A binder for this site on the host attachment protein from Alphaproteobacteria faced a mixed chemical problem. An exposed strand edge offered backbone hydrogen bonds, while the neighbouring helices set nonpolar side chains among arginines and other polar groups. The task was to cover the former without leaving the latter unsatisfied. All structures and binding effects described here were computational predictions, with no experimental measurement behind them.

Target sequence: MNLTGSSLVVVADGRRARVFEERRRSGPLFDVTAQLGDLSLHQHPASSSRGGVHDRIGPASHTGDEPTPKDRRETDFARLVGARTVQIMRQGGYDGLVLMAAPGTLGQLRRVMTHAGVTVTHAEPHDRTSESPASLRTRLRELRQHA

Starting 93-residue minibinder: MKIELKLKEDGMAVATFKASDGSELDILVYKDDDEIPVFVFVSDSKKSKIELFTASSEEDAIEVILKQIEKFKKKYGKIEIVEQTPGGLHITD

In silico complex, binder last:
Amino acid sequence: MNLTGSSLVVVADGRRARVFEERRRSGPLFDVTAQLGDLSLHQHPASSSRGGVHDRIGPASHTGDEPTPKDRRETDFARLVGARTVQIMRQGGYDGLVLMAAPGTLGQLRRVMTHAGVTVTHAEPHDRTSESPASLRTRLRELRQHA
Amino acid sequence: MKIELKLKEDGMAVATFKASDGSELDILVYKDDDEIPVFVFVSDSKKSKIELFTASSEEDAIEVILKQIEKFKKKYGKIEIVEQTPGGLHITD
């Protein structure tokens, strides 16, 4: 059966994002990362953009998982990717949204989708930004079989 | 032009403007759980670009939105509002 069920597939980590279009269920993944366009961050000076002691935790931090300035920068990037994803979803009329991202990035993407009322059909907490479209095709099939 | 912004704790407010040549300006706004900052996303359909402005308050977010609408009007001329979130982001001319 040849059903029309297009999906957007967002693949991200804290530093980069790639976007693919599945124009029909189980079809090839087309790289449409260009639809993200130029992602511009305009940070206005806020009084507390960085916490002091929370940015450094003594001699070692292997016993604590405290937020860092890197975590904040990655969170802001995820917000921008998420907002652009919302716009693409609104404009494209996709039936589904798949997110494959590093755990922290995925959490922020999900928050943005929740605020926007965009349903995430499948999600995976894995950084797959370096995988080929063929590999991602396989990952998506596996993800949908175990959901 | 007058802007009212009333953000829901779990919602996103949107507004879309269209110029006579078909250009569109999209504005998306939200904040996490009534916290600072307010996140303002602005995209111009002709530029293939999206910008994130982080505002310190709803008042600052309104100022960002007004500035972006004014820039869009100056560049493309007469505009009309084609979409806006009822009760979230309300714009009157």

Initially, the binder's fifth strand paired with the target's D38–H42 segment, and its sheet lay against the target helix bearing R79, L80, A83 and Q87. Binder loops reached the target's H115. Each trial was made from, and compared with, the best design so far, called the working design.

## Trial 1: D32Q

Once D32Q was introduced, the design became a far weaker predicted binder. The loop aspartate had formed a salt bridge with target R79 and a hydrogen bond with H115. Glutamine can hydrogen-bond but carries no charge, which may explain why no reliable complex emerged.

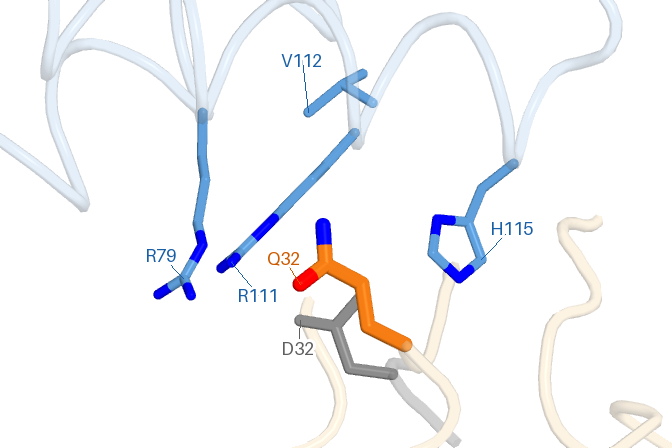
D32Q near target R79, R111 and H115, with the old side chain gray, the new one orange and target residues blue. In every panel, a dashed line is a polar contact in that particular model; only those that persist from model to model count as bonds in the text.

## Trial 2: F41V/S48R

The model suggested that F41V/S48R left affinity far lower. F41, in the fourth strand, had rested against target R79, L80 and A83, while S48 paired through its backbone with target D38. The variant had no dependable placement, and this trial alone could not separate the lost ring from the added arginine.

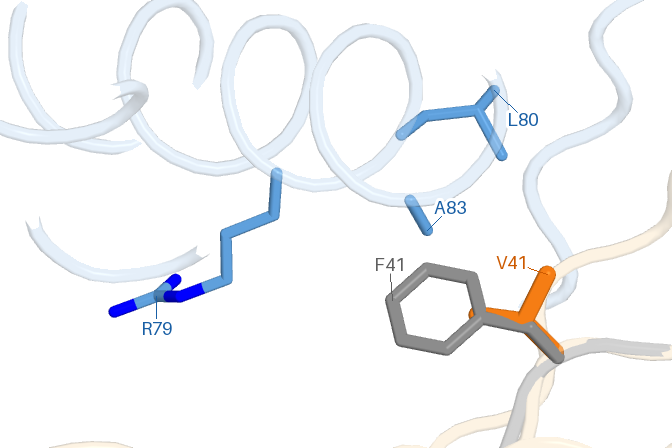
F41V laid onto the earlier pose, beside target R79, L80 and A83.

## Trial 3: E51D/L52N

The computed verdict on E51D/L52N was strongly detrimental. In the pairing strand, E51 had hydrogen-bonded to target H42, and L52 had combined backbone pairing with side-chain contact to target L41 and L80. Shortening the acid or placing an amide among leucines could each account for the absence of a credible complex.

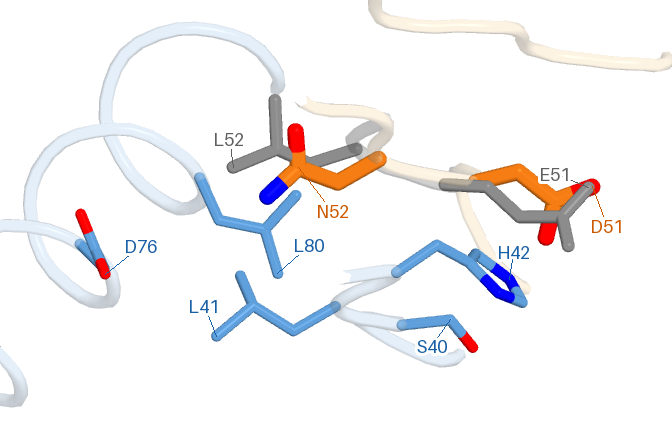
E51D/L52N laid onto the earlier pose, with target L41, H42 and L80.

## Trial 4: K67E

Introducing K67E raised the predicted affinity, and the variant became the working design. Neither side chain at this helical position touched the target consistently, although the backbone of binder G11 gained a hydrogen bond to target H115. Charge reversal may have suited the arginine-rich site, but no direct contact explained the gain.

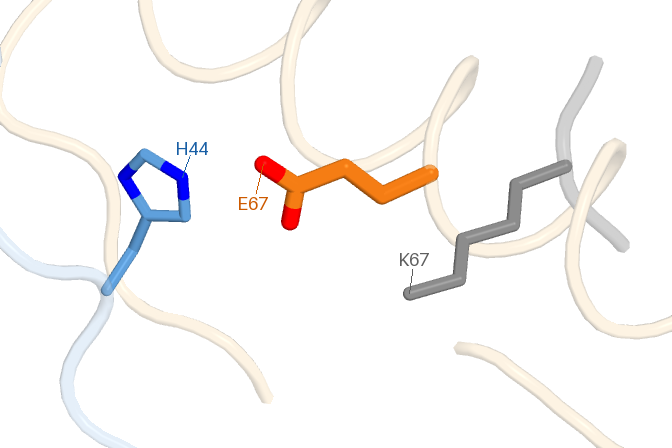
K67E shown with target H44.

## Trial 5: I36D/I50R

With I36D/I50R, the design became a far weaker binder in the model, lacking a trustworthy pose. I36, in the fourth strand, had made no lasting target contact, whereas I50 had nestled among target L39, L80, A83 and R84. Arginine seemed ill suited to that largely nonpolar pocket, though the aspartate might also have disturbed the binder's sheet.

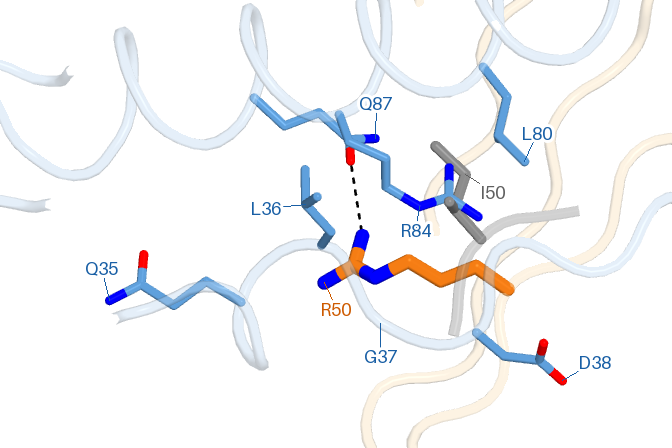
I50R with target D38, L80, R84 and Q87.

## Trial 6: F39E

The model put affinity far lower after F39E. This fourth-strand ring had lain against target R79. Glutamate formed salt bridges with target R72 and R79 but also approached the like-charged D76. The binder shifted, its K8 and D10 finding new contacts while G11 and M12 lost their hydrogen bonds to target H115. The new ion pairs apparently could not repay these costs.

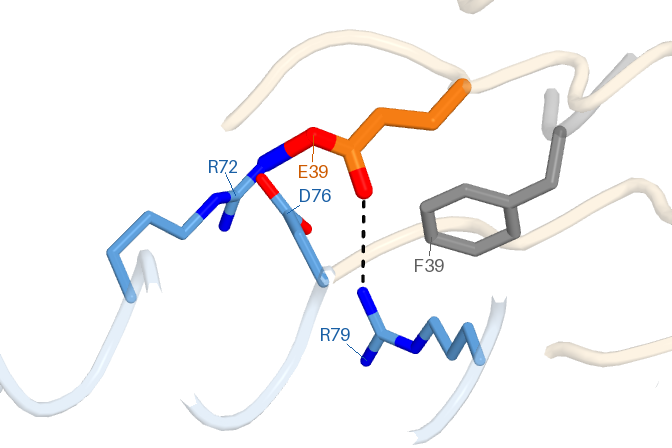
F39E with target R72, D76 and R79.

## Trial 7: F39V

F39V was predicted to be detrimental, though less severely than F39E. Valine still touched target R79, but offers less surface than phenylalanine. Together, the two substitutions suggested that a broad ring suited this arginine better than either a small hydrophobe or a countercharge.

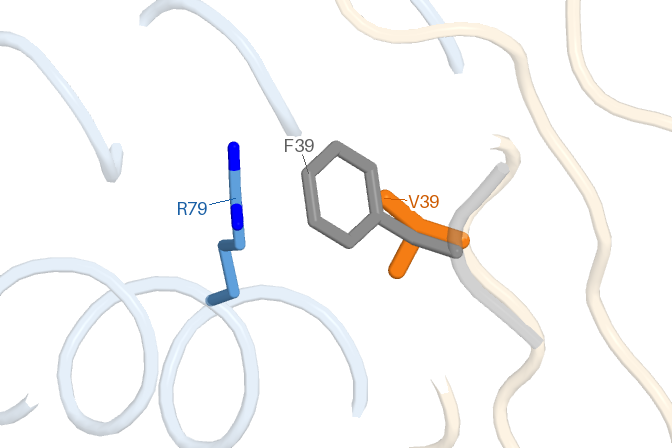
F39V beside target R79.

## Trial 8: L28S

Introducing L28S sharply lowered the computed affinity. The third-strand leucine had leaned on target Q87, which serine no longer reached, and binder D26 lost its hydrogen bond to that glutamine. A new salt bridge between binder D60 and target R50 did not compensate, suggesting that position 28 needed some bulk.

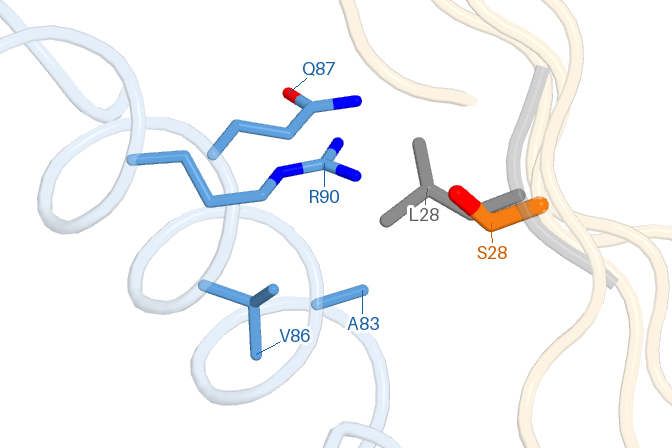
L28S with target A83, V86, Q87 and R90.

## Trial 9: F41V

With F41V alone, the design became a much weaker predicted binder and could not be placed reliably. Valine was presumably too small to cover target R79, L80 and A83 as the ring had. This mutation therefore sufficed for a loss like that in trial 2, leaving the effect of S48R unknown.

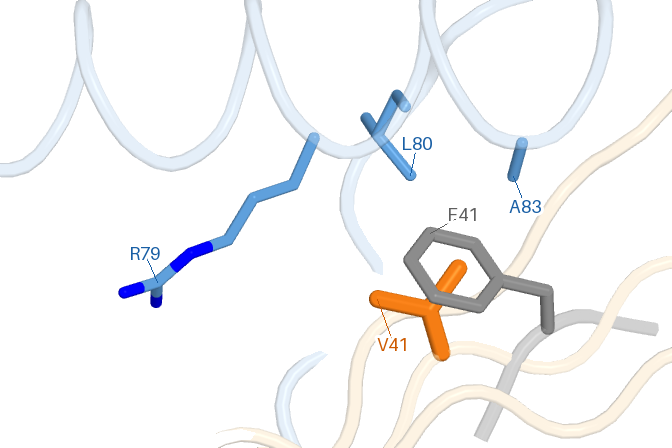
F41V with target R79, L80 and A83.

## Trial 10: M12R/L28Q

The model indicated that M12R/L28Q left affinity far lower, with no well-defined complex. The loop residue M12 had contacted target H115 and A116 and formed a backbone hydrogen bond with H115, while L28 had met target Q87. Both mutations replaced nonpolar surface with groups that are costly to remove from water, so either could have been responsible.

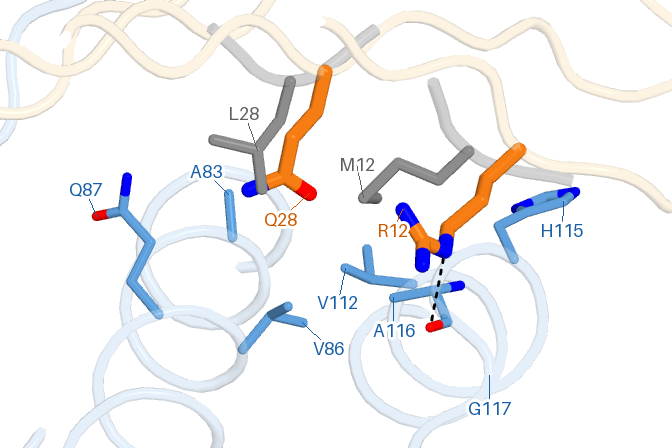
M12R/L28Q with target Q87, H115 and A116.

## Trial 11: V14D

The predicted effect of V14D was severely detrimental. V14, in the second strand, had only grazed target R90. Although an acid beside an arginine might look attractive, no convincing complex resulted. So marginal a contact hardly explained this; aspartate's poor strand propensity may have mattered more.

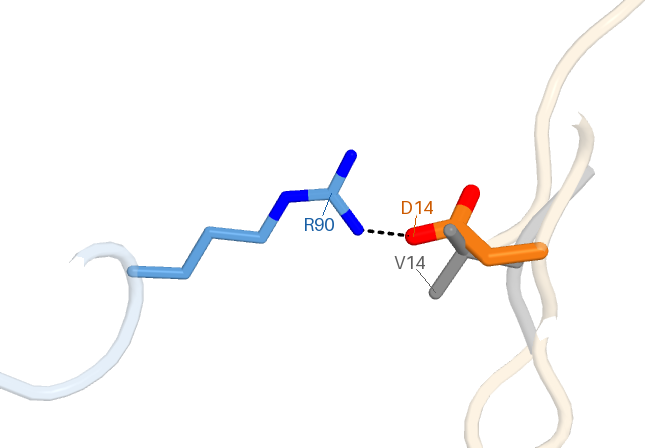
V14D near target R90.

## Trial 12: D60A

Introducing D60A greatly reduced the modelled affinity. The helical aspartate had touched target H44, and alanine made no persistent contact. Hydrogen bonds from binder G11 to target H115 and from binder D26 to target Q87 also vanished, suggesting that the truncation altered how the whole binder sat.

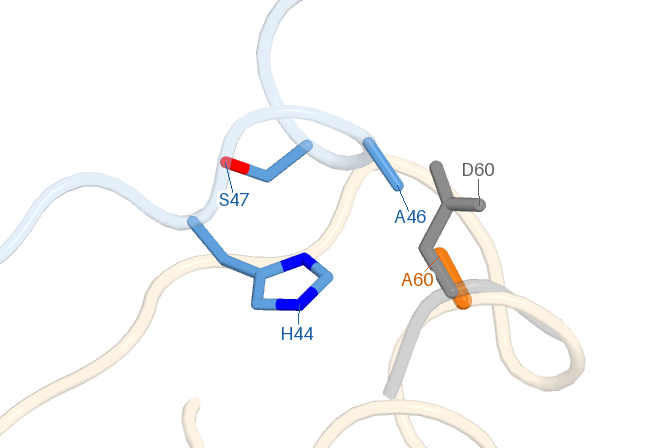
D60A with target H44, A46 and S47.

## Trial 13: L28M/D60E

Once L28M/D60E was introduced, the design became a tighter predicted binder, and both mutations were carried forward. M28 reached target A83 as well as Q87, and E60 reached target A46 as well as H44. Binder E35 gained salt bridges with target R72 and R79, and binder P37 met R79, while binder F41 left its original patch. Greater reach with similar chemistry plausibly helped, but neither mutation could be credited individually.

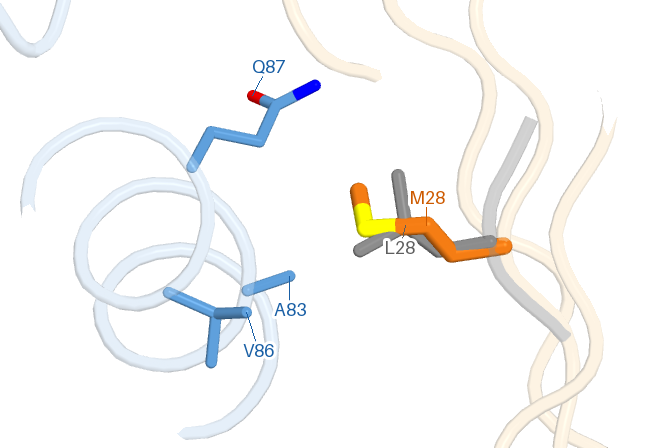
L28M with target A83, V86 and Q87.

## Trial 14: E63M

The model suggested that E63M left affinity far lower. Neither residue at this helical position held a target contact. Binder F41 returned to its earlier patch, but binder D26, D33 and E35 lost polar links to target Q87, R111 and R72, respectively. The cause appeared indirect, possibly the loss of negative charge.

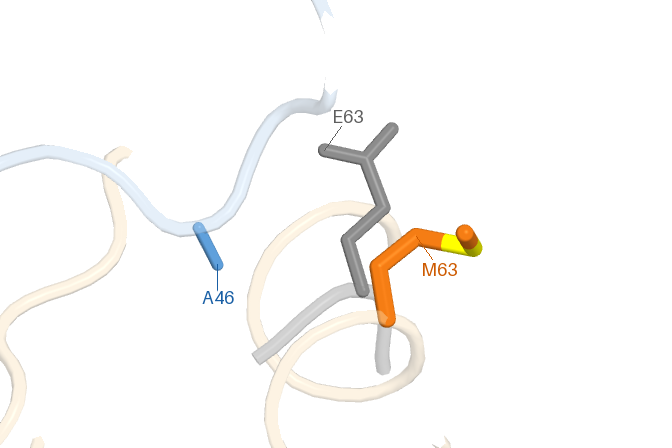
E63M shown with target A46.

## Trial 15: G11A/L52M

G11A/L52M was computed to be strongly detrimental. Alanine, like the loop glycine, only brushed target H115, and methionine preserved the strand pairing and contacts of L52. Binder F41 again moved back, E35 lost its salt bridges, and D26 released target Q87. A stiffer loop or altered side-chain shape may have displaced the binder, but the local contacts did not distinguish these possibilities.

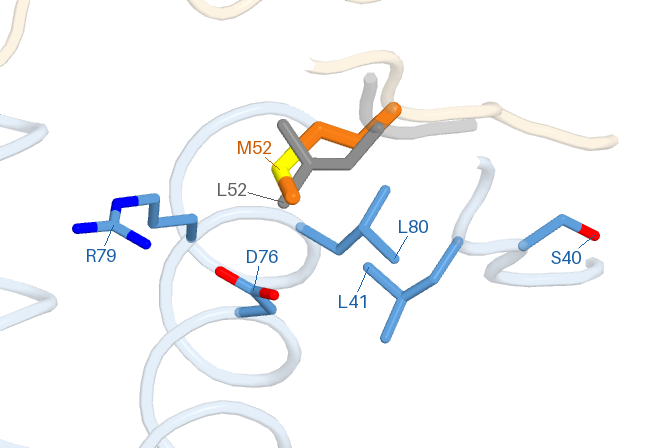
L52M with target L41, D76, R79 and L80.

## Trial 16: I50L/T54Y

Introducing I50L/T54Y raised the expected affinity, giving a new working design. L50 kept the isoleucine's pocket and backbone pairing. Further along the strand, T54 had hydrogen-bonded to target R72; tyrosine instead lay against target L41, R72, D76 and R79 and hydrogen-bonded to D76 and R79, while binder L52 relinquished R79. A ring with a hydroxyl seemed well matched to this mixed surface, although the mutations were not tested separately.

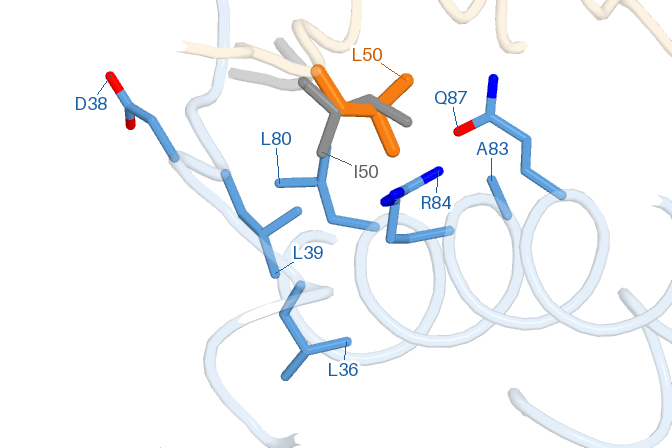
I50L with target L39, L80, A83 and R84.

## Trial 17: F41Y

With F41Y, the design became neither a tighter nor a weaker predicted binder, and phenylalanine was retained. The ring by then lay against target R84 and Q87. Tyrosine kept those contacts and added a hydrogen bond to R84, which perhaps only offset the hydroxyl's lost bonds to water.

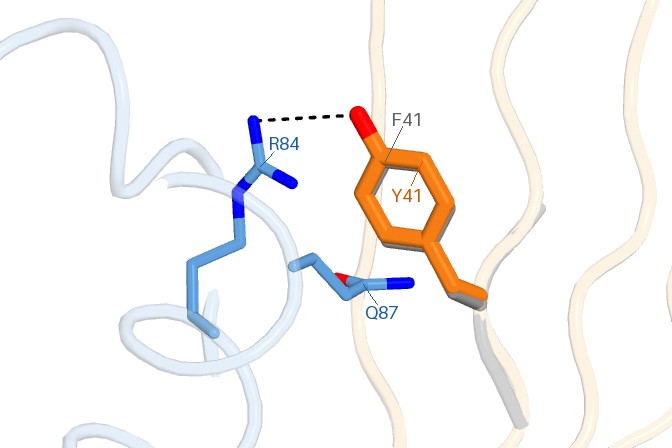
F41Y beside target R84 and Q87.

## What the predictions favored

The best design came from trial 16 and carried L28M/I50L/T54Y/D60E/K67E. It was predicted to bind far better than the starting design, through a confidently modelled interface.

Final sequence: MKIELKLKEDGMAVATFKASDGSELDIMVYKDDDEIPVFVFVSDSKKSKLELFYASSEEEAIEVILEQIEKFKKKYGKIEIVEQTPGGLHITD

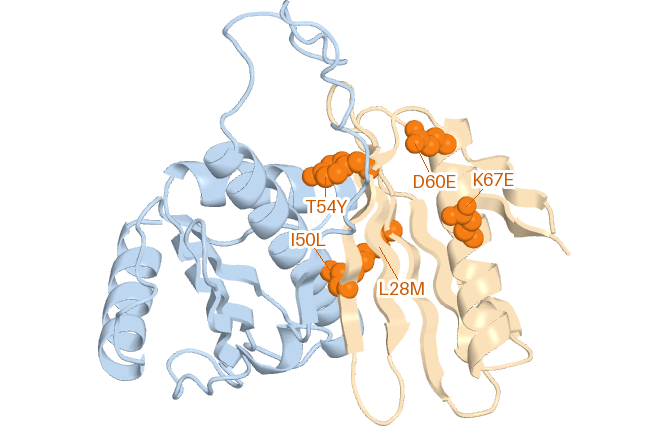
The final complex, with the target pale blue, the binder pale orange and side chains differing from the start as orange spheres.

The predictions favored a binder strand paired with target D38, S40 and H42, presenting branched hydrophobes at binder positions 50 and 52 toward target L39, L41 and L80. Against the target's R79–Q87 helix, they favored aromatic rings at binder positions 39 and 41 and a sizeable nonpolar residue at 28. The best design also placed Y54 beside target D76 and R79, and its G11–M12 loop against target H115.

Acids suited the periphery: binder D32, D33 and E35 engaged target R72, R79 and R111, and glutamates at 60, 63 and 67 accompanied the best predictions without lasting contact to those arginines. The changes to avoid were shrinking the central hydrophobes, neutralizing the acids at 32, 60 or 63, and putting charge into nonpolar sheet positions, even where an arginine lay close enough to promise a salt bridge.